A binding site made largely of leucines, valines, methionines and aromatic rings, with charged groups scattered among them, poses a double problem. A binder must cover the greasy surface closely without stranding the polar groups that it shields from water. Here that site belonged to a DUF2867 domain-containing protein from Burkholderiales, and the binder was a three-helix miniprotein of 70 residues. All structures were modeled, so every effect on binding is a prediction and not a measurement.

Target sequence: MTLLRCAPPIQSRIHQNLAGADFADCYQFADPWPEHTALQAYLALAARTPGWMNALMALRNQTVRLVGLKHLGGMAPNQPAKPADAYRMGERVGIFSLLHAQADEVILFDDDKHLRVELSLFKHQVQGRAMVSLSTVVHIHNRLGKVYMAVVGPVHQRIVPLMLAQVVHG

Starting binder: DDDDEEEERLIREFNRRMTDLIDEAERKGIGDEFLFVMYFMFTEAFKADDDPLEGFKVFIEMFEEYLKSQ

The predicted pose of the binder on its target:
Amino acid sequence: MTLLRCAPPIQSRIHQNLAGADFADCYQFADPWPEHTALQAYLALAARTPGWMNALMALRNQTVRLVGLKHLGGMAPNQPAKPADAYRMGERVGIFSLLHAQADEVILFDDDKHLRVELSLFKHQVQGRAMVSLSTVVHIHNRLGKVYMAVVGPVHQRIVPLMLAQVVHG
Amino acid sequence: DDDDEEEERLIREFNRRMTDLIDEAERKGIGDEFLFVMYFMFTEAFKADDDPLEGFKVFIEMFEEYLKSQ
């Protein structure tokens, strides 16, 4: 089972949002949840709590050594996710808000004064195989958004394949 | 014009240093946890601070120093 780096699929709703994007990527893999809706698949993916979350909680507890940080608290990812059919359009799903939800594609977003991030999980067929395409699309609004993406962009490009490797095969 | 050039230089510098950091961590066999810690800290500083540039510089230096000690 392979993880492919590609462009967001032309059939996906997220593809329409590529205009003017400052960053876009897509990772495609065999659909491990063929019986799930796109939102159910997203929630299943998000529910996989990697060991790095435990490490982040430990690091937060030792914040005195990280001079210059104003705020590490306030993150509490311990609330269980509710069932997919309980979410409404515009509602928060973790740190994102629900923008689009169909059986084959869910799009979540966060839009602030610095940048807009859109995340899409698109379920589709490629050569008769059920596939998932996970896309990230970013529109930068200002200079600080550019600085942020310069810093986290390289990390994002390494983190996403690592997260998905746990899903595809450990 | 001078502000635009300084901004672009800083963006290129941050991108280069972050890429070098990640490459070095991989060469030293430092685990995935390091990547997630970096992502979390930069993102939290960005969300929490109206001007996170100083914090970003401090964090890059701290991660670079950590890797030298490994």

Edits were always made in the binder. Each variant was built from, and compared with, the best design up to that point, called the parent.

The first variant paired M18F with F36W: a probable large impairment of binding. In the parent, M18 in helix 1 lay against target V151, and F36 in helix 2 sat among target W52, I159 and M163. The variant could not be placed on the target with confidence. Both edits added ring bulk, so crowding was plausible, but neither could be blamed alone.

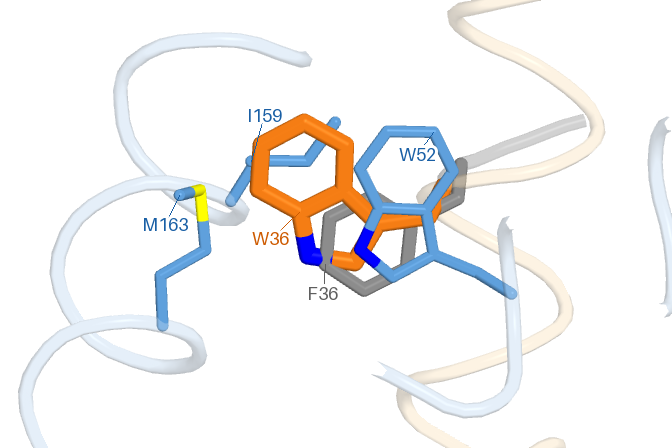
F36W laid onto the parent's pose near target W52, I159 and M163, with the old side chain in gray, the new one in orange and target residues in blue. These views use one predicted model apiece and draw its polar contacts as dashes; only those that persist from model to model count as bonds in the text.

The model suggested that F46L left affinity far lower than before. F46, in helix 2, had rested against target H114, L144 and Y148, and with leucine no reliable binding arrangement emerged. Leucine is hydrophobic too, so the loss probably concerned shape: it lacks the broad, flat face that a ring offers to aromatic neighbors.

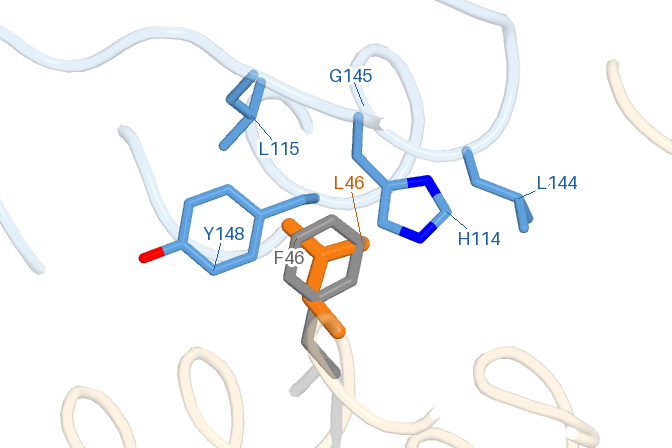
F46L with target H114, L144 and Y148.

Introduced together, F36M and F42Y were a major predicted setback. Methionine put a flexible chain in place of the ring beside target W52, I159 and M163, while tyrosine added a hydroxyl to a helix 2 ring that had touched target V151. The complex became too uncertain to show which edit mattered.

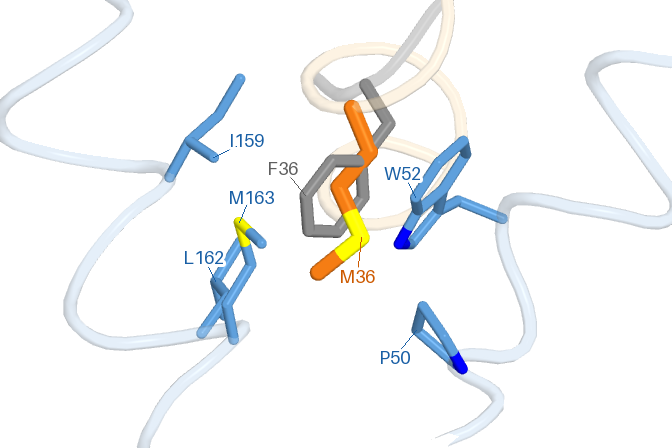
F36M with target W52, I159 and M163.

I22V was a probable wash. I22, in helix 1, had met target P154, V155 and R158. The shorter valine let go of the proline but kept the rest, suggesting that a small branched side chain supplied most of what was needed. The parent was retained.

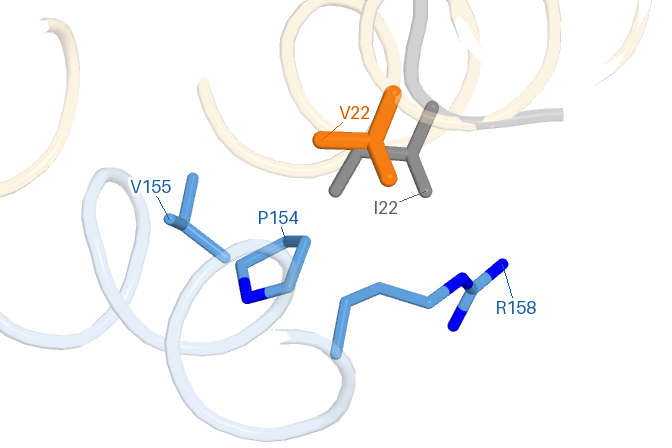
I22V with target P154, V155 and R158.

Modeling put affinity far lower with E26D and F46L combined, and gave no trustworthy complex. E26 in helix 1 had formed a salt bridge with target R158, and aspartate offers the same charge with less reach. Since removing the F46 ring had been enough by itself to cause such a drop, this variant said little about E26D.

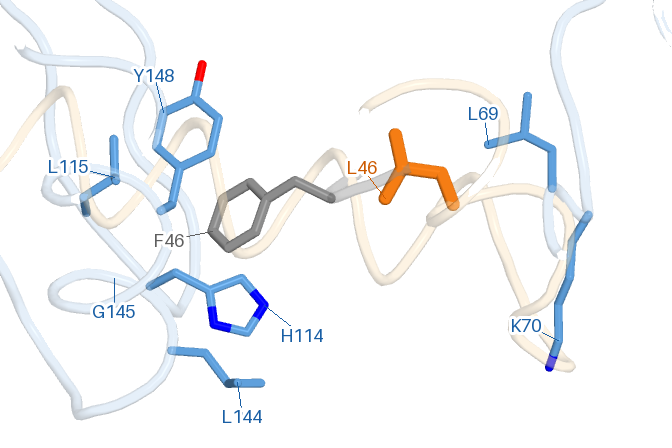
F46L laid onto the parent's pose near target H114, L144 and Y148.

In this binder, E33I was predicted to be neutral. E33 in helix 2 had leaned on target A55, whereas isoleucine found no consistent partner. Elsewhere, binder N15 settled against target A150 and binder F40 lost target M75. A greasier side chain apparently earned nothing without a surface to cover, and the edit was not kept.

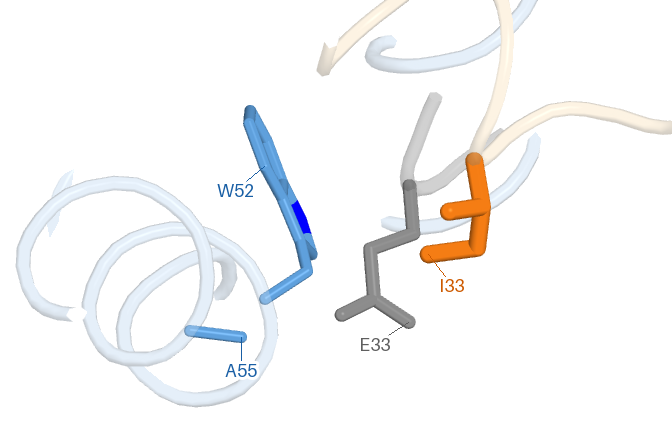
E33I with target W52 and A55.

F36I on its own was a probable severe impairment. The contacts of F36 with target W52, I159 and M163 gave way to an uncertain placement of the whole binder. Isoleucine is smaller and branches next to the backbone, so it presumably could not fill the same space. Together with the tryptophan and methionine variants, this pointed to a preference for phenylalanine's particular shape.

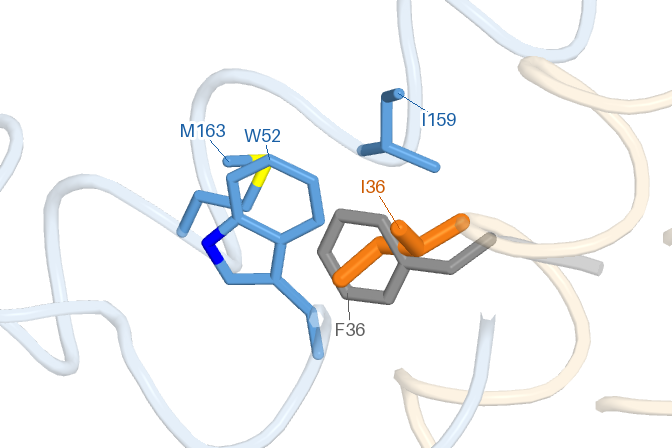
F36I with target W52, I159 and M163.

The model suggested that F46L with A48E left affinity far below the parent's. A48, in helix 2, had only grazed target H71, and the variant yielded no dependable structure in which to judge the glutamate. Losing the ring against target H114, L144 and Y148 was again a sufficient explanation.

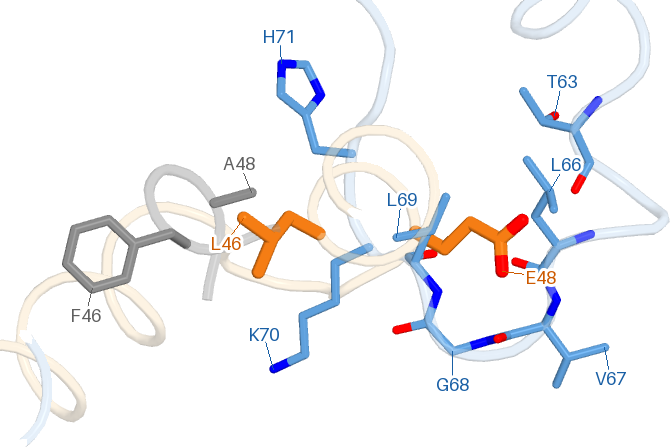
F46L and A48E laid onto the parent's pose near target L69, K70 and H71.

Combining I22L and L35V brought a large predicted setback, with no credible bound arrangement. Leucine moved the branch point of the side chain facing target P154, V155 and R158. Valine shortened the helix 2 residue that had reached target I159, and it also favors helices less than leucine does. Either edit might have disturbed the fit.

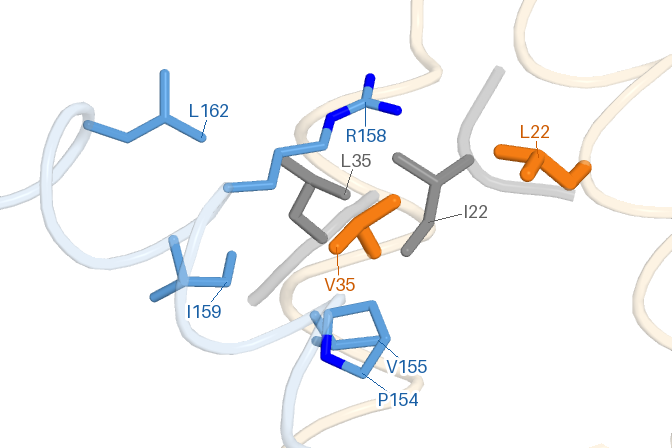
I22L and L35V with target P154, V155, R158 and I159.

F40L with D49N was another probable large impairment. F40 in helix 2 had covered target L56 and M75, while D49 lay in a loop without a regular partner. The binder's position became unclear. Loss of the ring was the more obvious suspect, although removing the loop's charge was never tested separately.

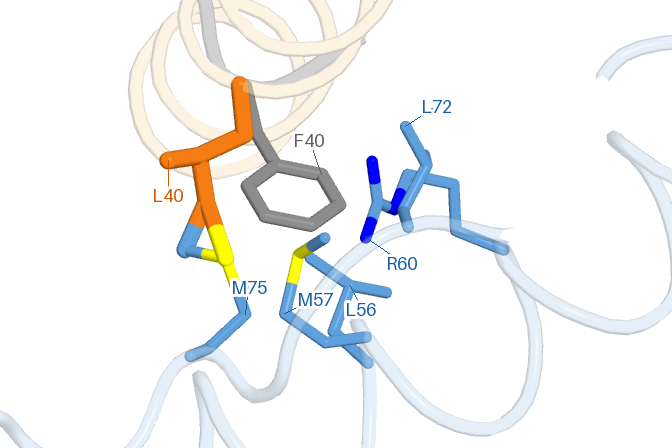
F40L with target L56, R60 and M75.

According to the model, A48W left affinity lower than before. Where alanine had brushed target H71, the much larger tryptophan made no lasting contact. Binder T43 also stopped nestling against target Y148, so the ring may have unsettled helix 2 while adding nothing of its own.

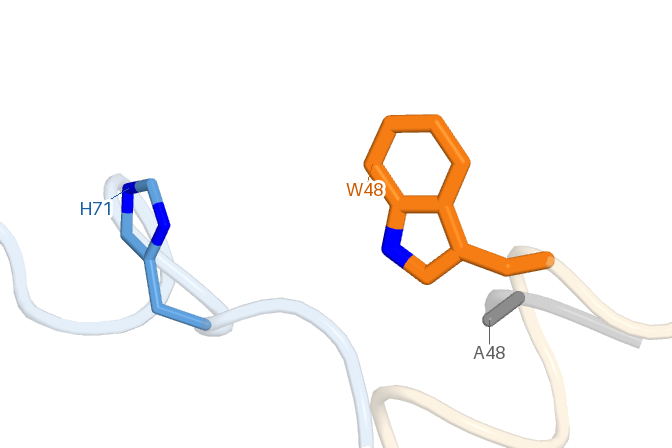
A48W with target H71.

Introduced as a pair, I22K and L53N were predicted to set binding back sharply, and the complex could not be modeled reliably. Lysine brought a positive charge toward target R158. Asparagine put a polar group in helix 3, where leucine had skimmed target V147. Charge repulsion and weaker hydrophobic packing were both possible causes.

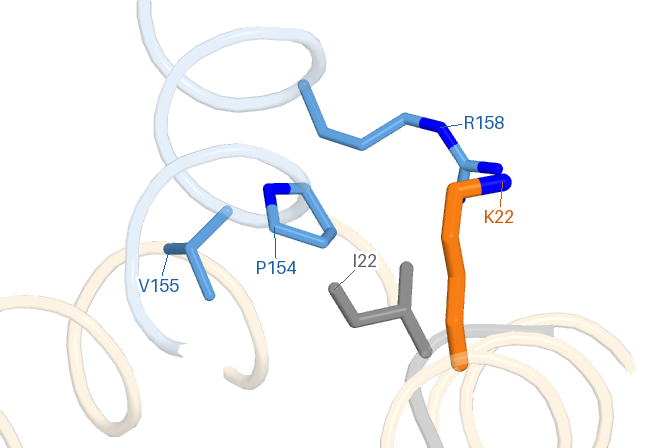
I22K laid onto the parent's pose near target P154, V155 and R158.

K47Y was a probable improvement. K47 in helix 2 had made no persistent contact, but tyrosine lay against target L72 and D112 and formed a hydrogen bond with the aspartate. A ring tipped with a hydroxyl seemed well suited to this mixed patch. Binder N15, F36 and F40 also gained contact with target A150, M53 and R60, respectively, while binder E33 lost target A55 and binder V37 lost target L56 and L59. This variant became the parent.

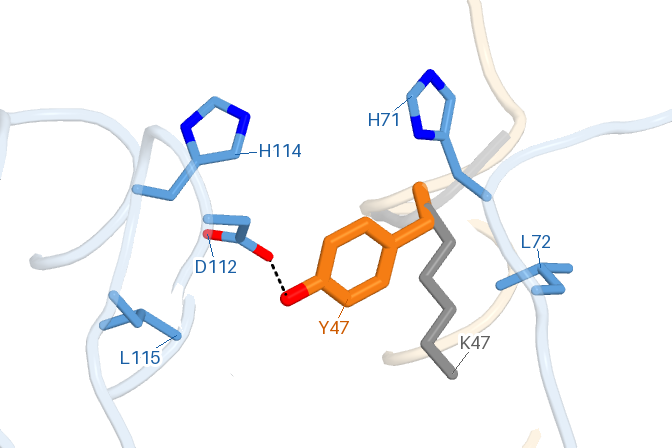
K47Y with target L72, D112 and H114, the old binder overlaid on the new pose.

The model suggested that E33K with F42H left affinity where it was. Position 33 moved from target W52, its partner in the new parent, to target L56. Histidine at 42 gave up target V151 for V152 and Y148, forming a hydrogen bond with the latter. Neighboring contacts were reshuffled too, and the gains may simply have offset the losses. Neither edit was kept.

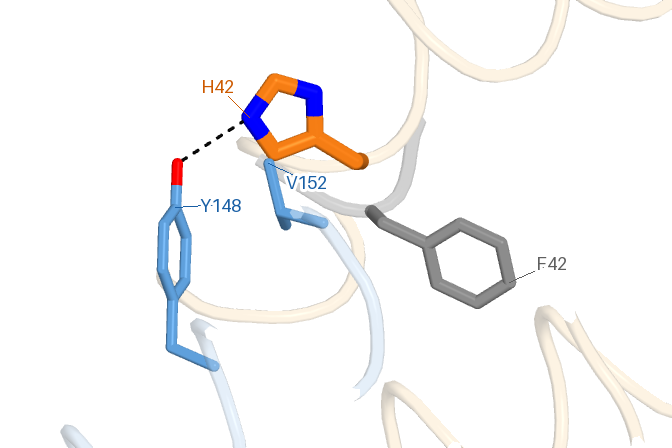
F42H with target Y148 and V152, the old binder overlaid on the new pose.

Introduced into this parent, E44D was a neutral change for predicted binding. E44 in helix 2 had rested against target R60, and aspartate formed a salt bridge with it. Such ion pairs often repay little more than the cost of displacing water, which may explain why the parent stayed ahead or level and was retained.

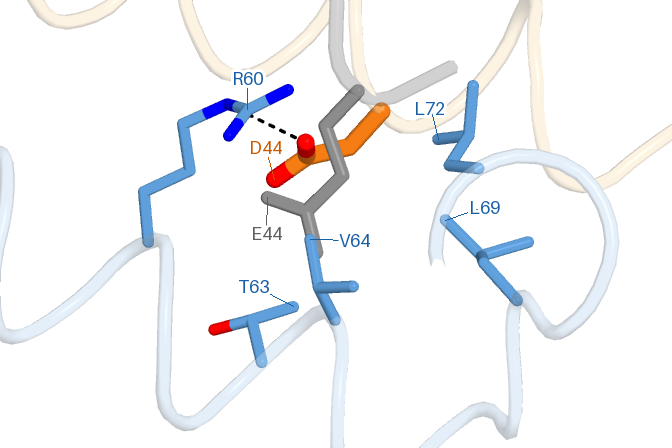
E44D with target R60, T63 and L72.

E7I with D32L was a probable improvement. In helix 1, isoleucine stayed against target R143 but gave up the glutamate's salt bridge. In helix 2, D32 had touched only target L162, whereas leucine reached P50, I159, L162 and M163. Binder E26 drew closer to target R158, while binder F36 and Y39 lost target M53 and I159, respectively. Replacing a charge beside a greasy patch was an appealing explanation, but neither edit was tested alone. Both were carried forward in the new parent.

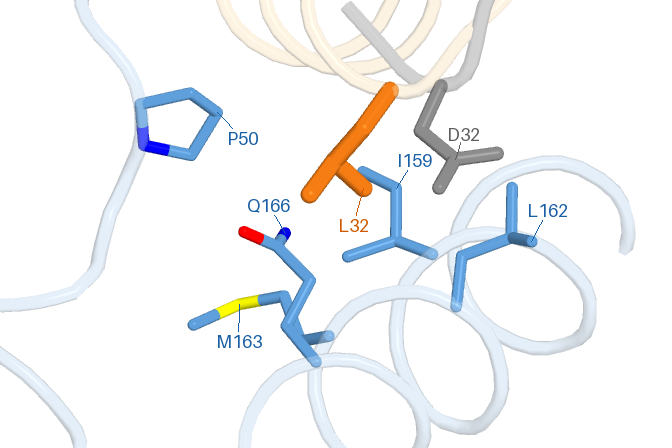
D32L with target P50, I159, L162 and M163, the old binder overlaid on the new pose.

Modeling indicated that A48E alone left affinity about unchanged. Neither alanine nor glutamate engaged the target in this background. The position seemed to tolerate a flexible polar chain better than it had the bulky tryptophan, but the edit offered no advantage and was dropped.

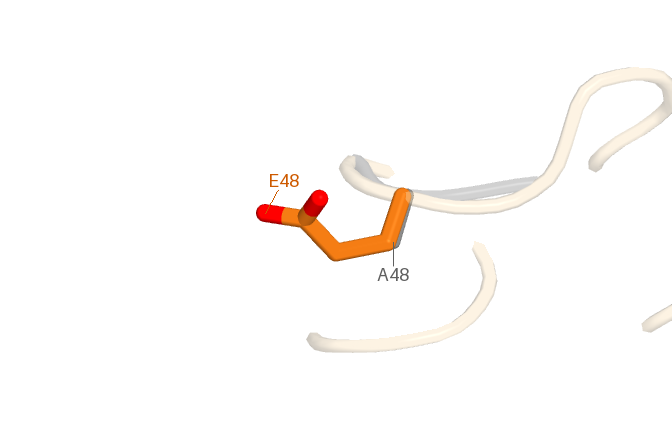
A48E, with no target residue near enough to be drawn.

In this binder, F46Y was a predicted setback. Tyrosine kept target H114 and Y148 and made a hydrogen bond to target D112, but lost target L144. Binder Y47 also stopped resting against D112. The hydroxyl may have pulled the ring from its hydrophobic seat and competed with its neighbor. Leucine had fared badly here too, so the site appeared to favor an unsubstituted ring.

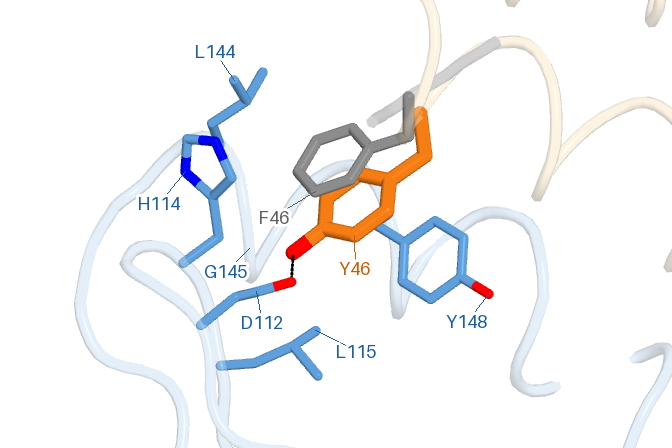
F46Y with target D112, H114, L144 and Y148.

N15K with T43D was a probable wash. In helix 1, lysine stayed against target A150 but lost the asparagine's hydrogen bond to its backbone. In helix 2, aspartate preserved the hydrogen bond to target Y148 and added a salt bridge with target R60. The binder shifted, and its F36 traded target I159 and M163 for M53 and L56. These exchanges may have canceled out, and the parent was retained.

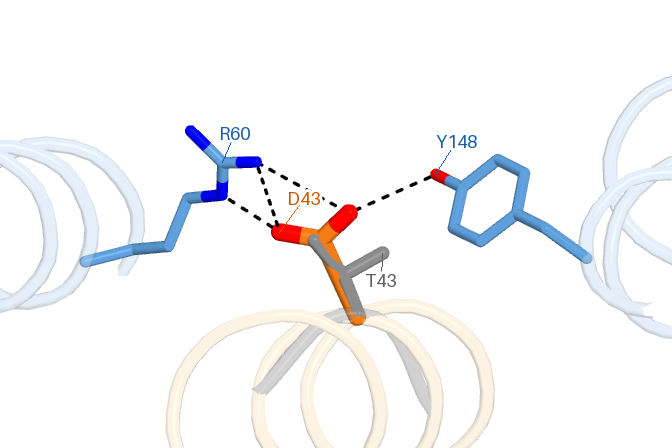
T43D with target R60 and Y148, the old binder overlaid on the new pose.

The best design overall carried E7I, D32L and K47Y. Its interface was modeled with confidence, and it was predicted to bind far better than the starting binder.

Final binder: DDDDEEIERLIREFNRRMTDLIDEAERKGIGLEFLFVMYFMFTEAFYADDDPLEGFKVFIEMFEEYLKSQ

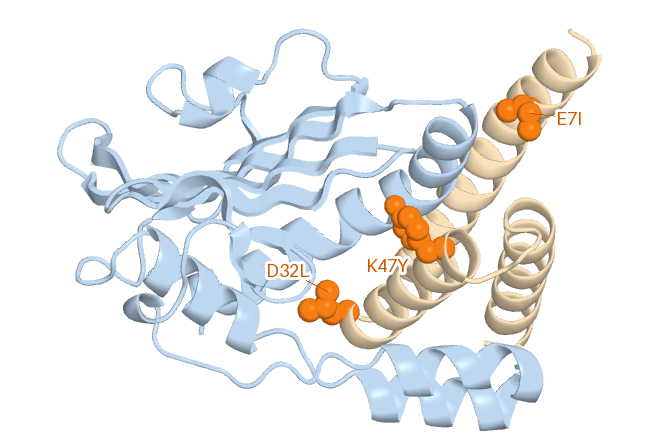
The whole final complex, with the target in pale blue, the binder in pale orange and the side chains changed from the start as orange spheres.

For this target, the predictions favored a hydrophobic interface centered on binder helix 2. They called most clearly for phenylalanine at 36, against target W52, I159 and M163, and at 46, against target H114, L144 and Y148. Tyrosine at 47 extended the interface with a hydrogen bond to target D112. Leucine at 32, covering target P50, I159, L162 and M163, was favored in combination with isoleucine at 7. Isoleucine or valine served at 22, while binder L35 and F40 looked worth preserving on the weaker evidence of paired edits. In the final model, binder I11, F14, M18 and F56 covered the target helix around V147 and V151, and binder E26 and T43 gave polar partners to target R158 and Y148.

The predictions argued against swapping the key phenylalanines for aliphatic side chains, adding a hydroxyl at 46 or placing a bulky ring at 48. New salt bridges to target R60 came with no net predicted gain. What the models favored was closely fitted nonpolar surface, with polar groups placed where they did not displace it.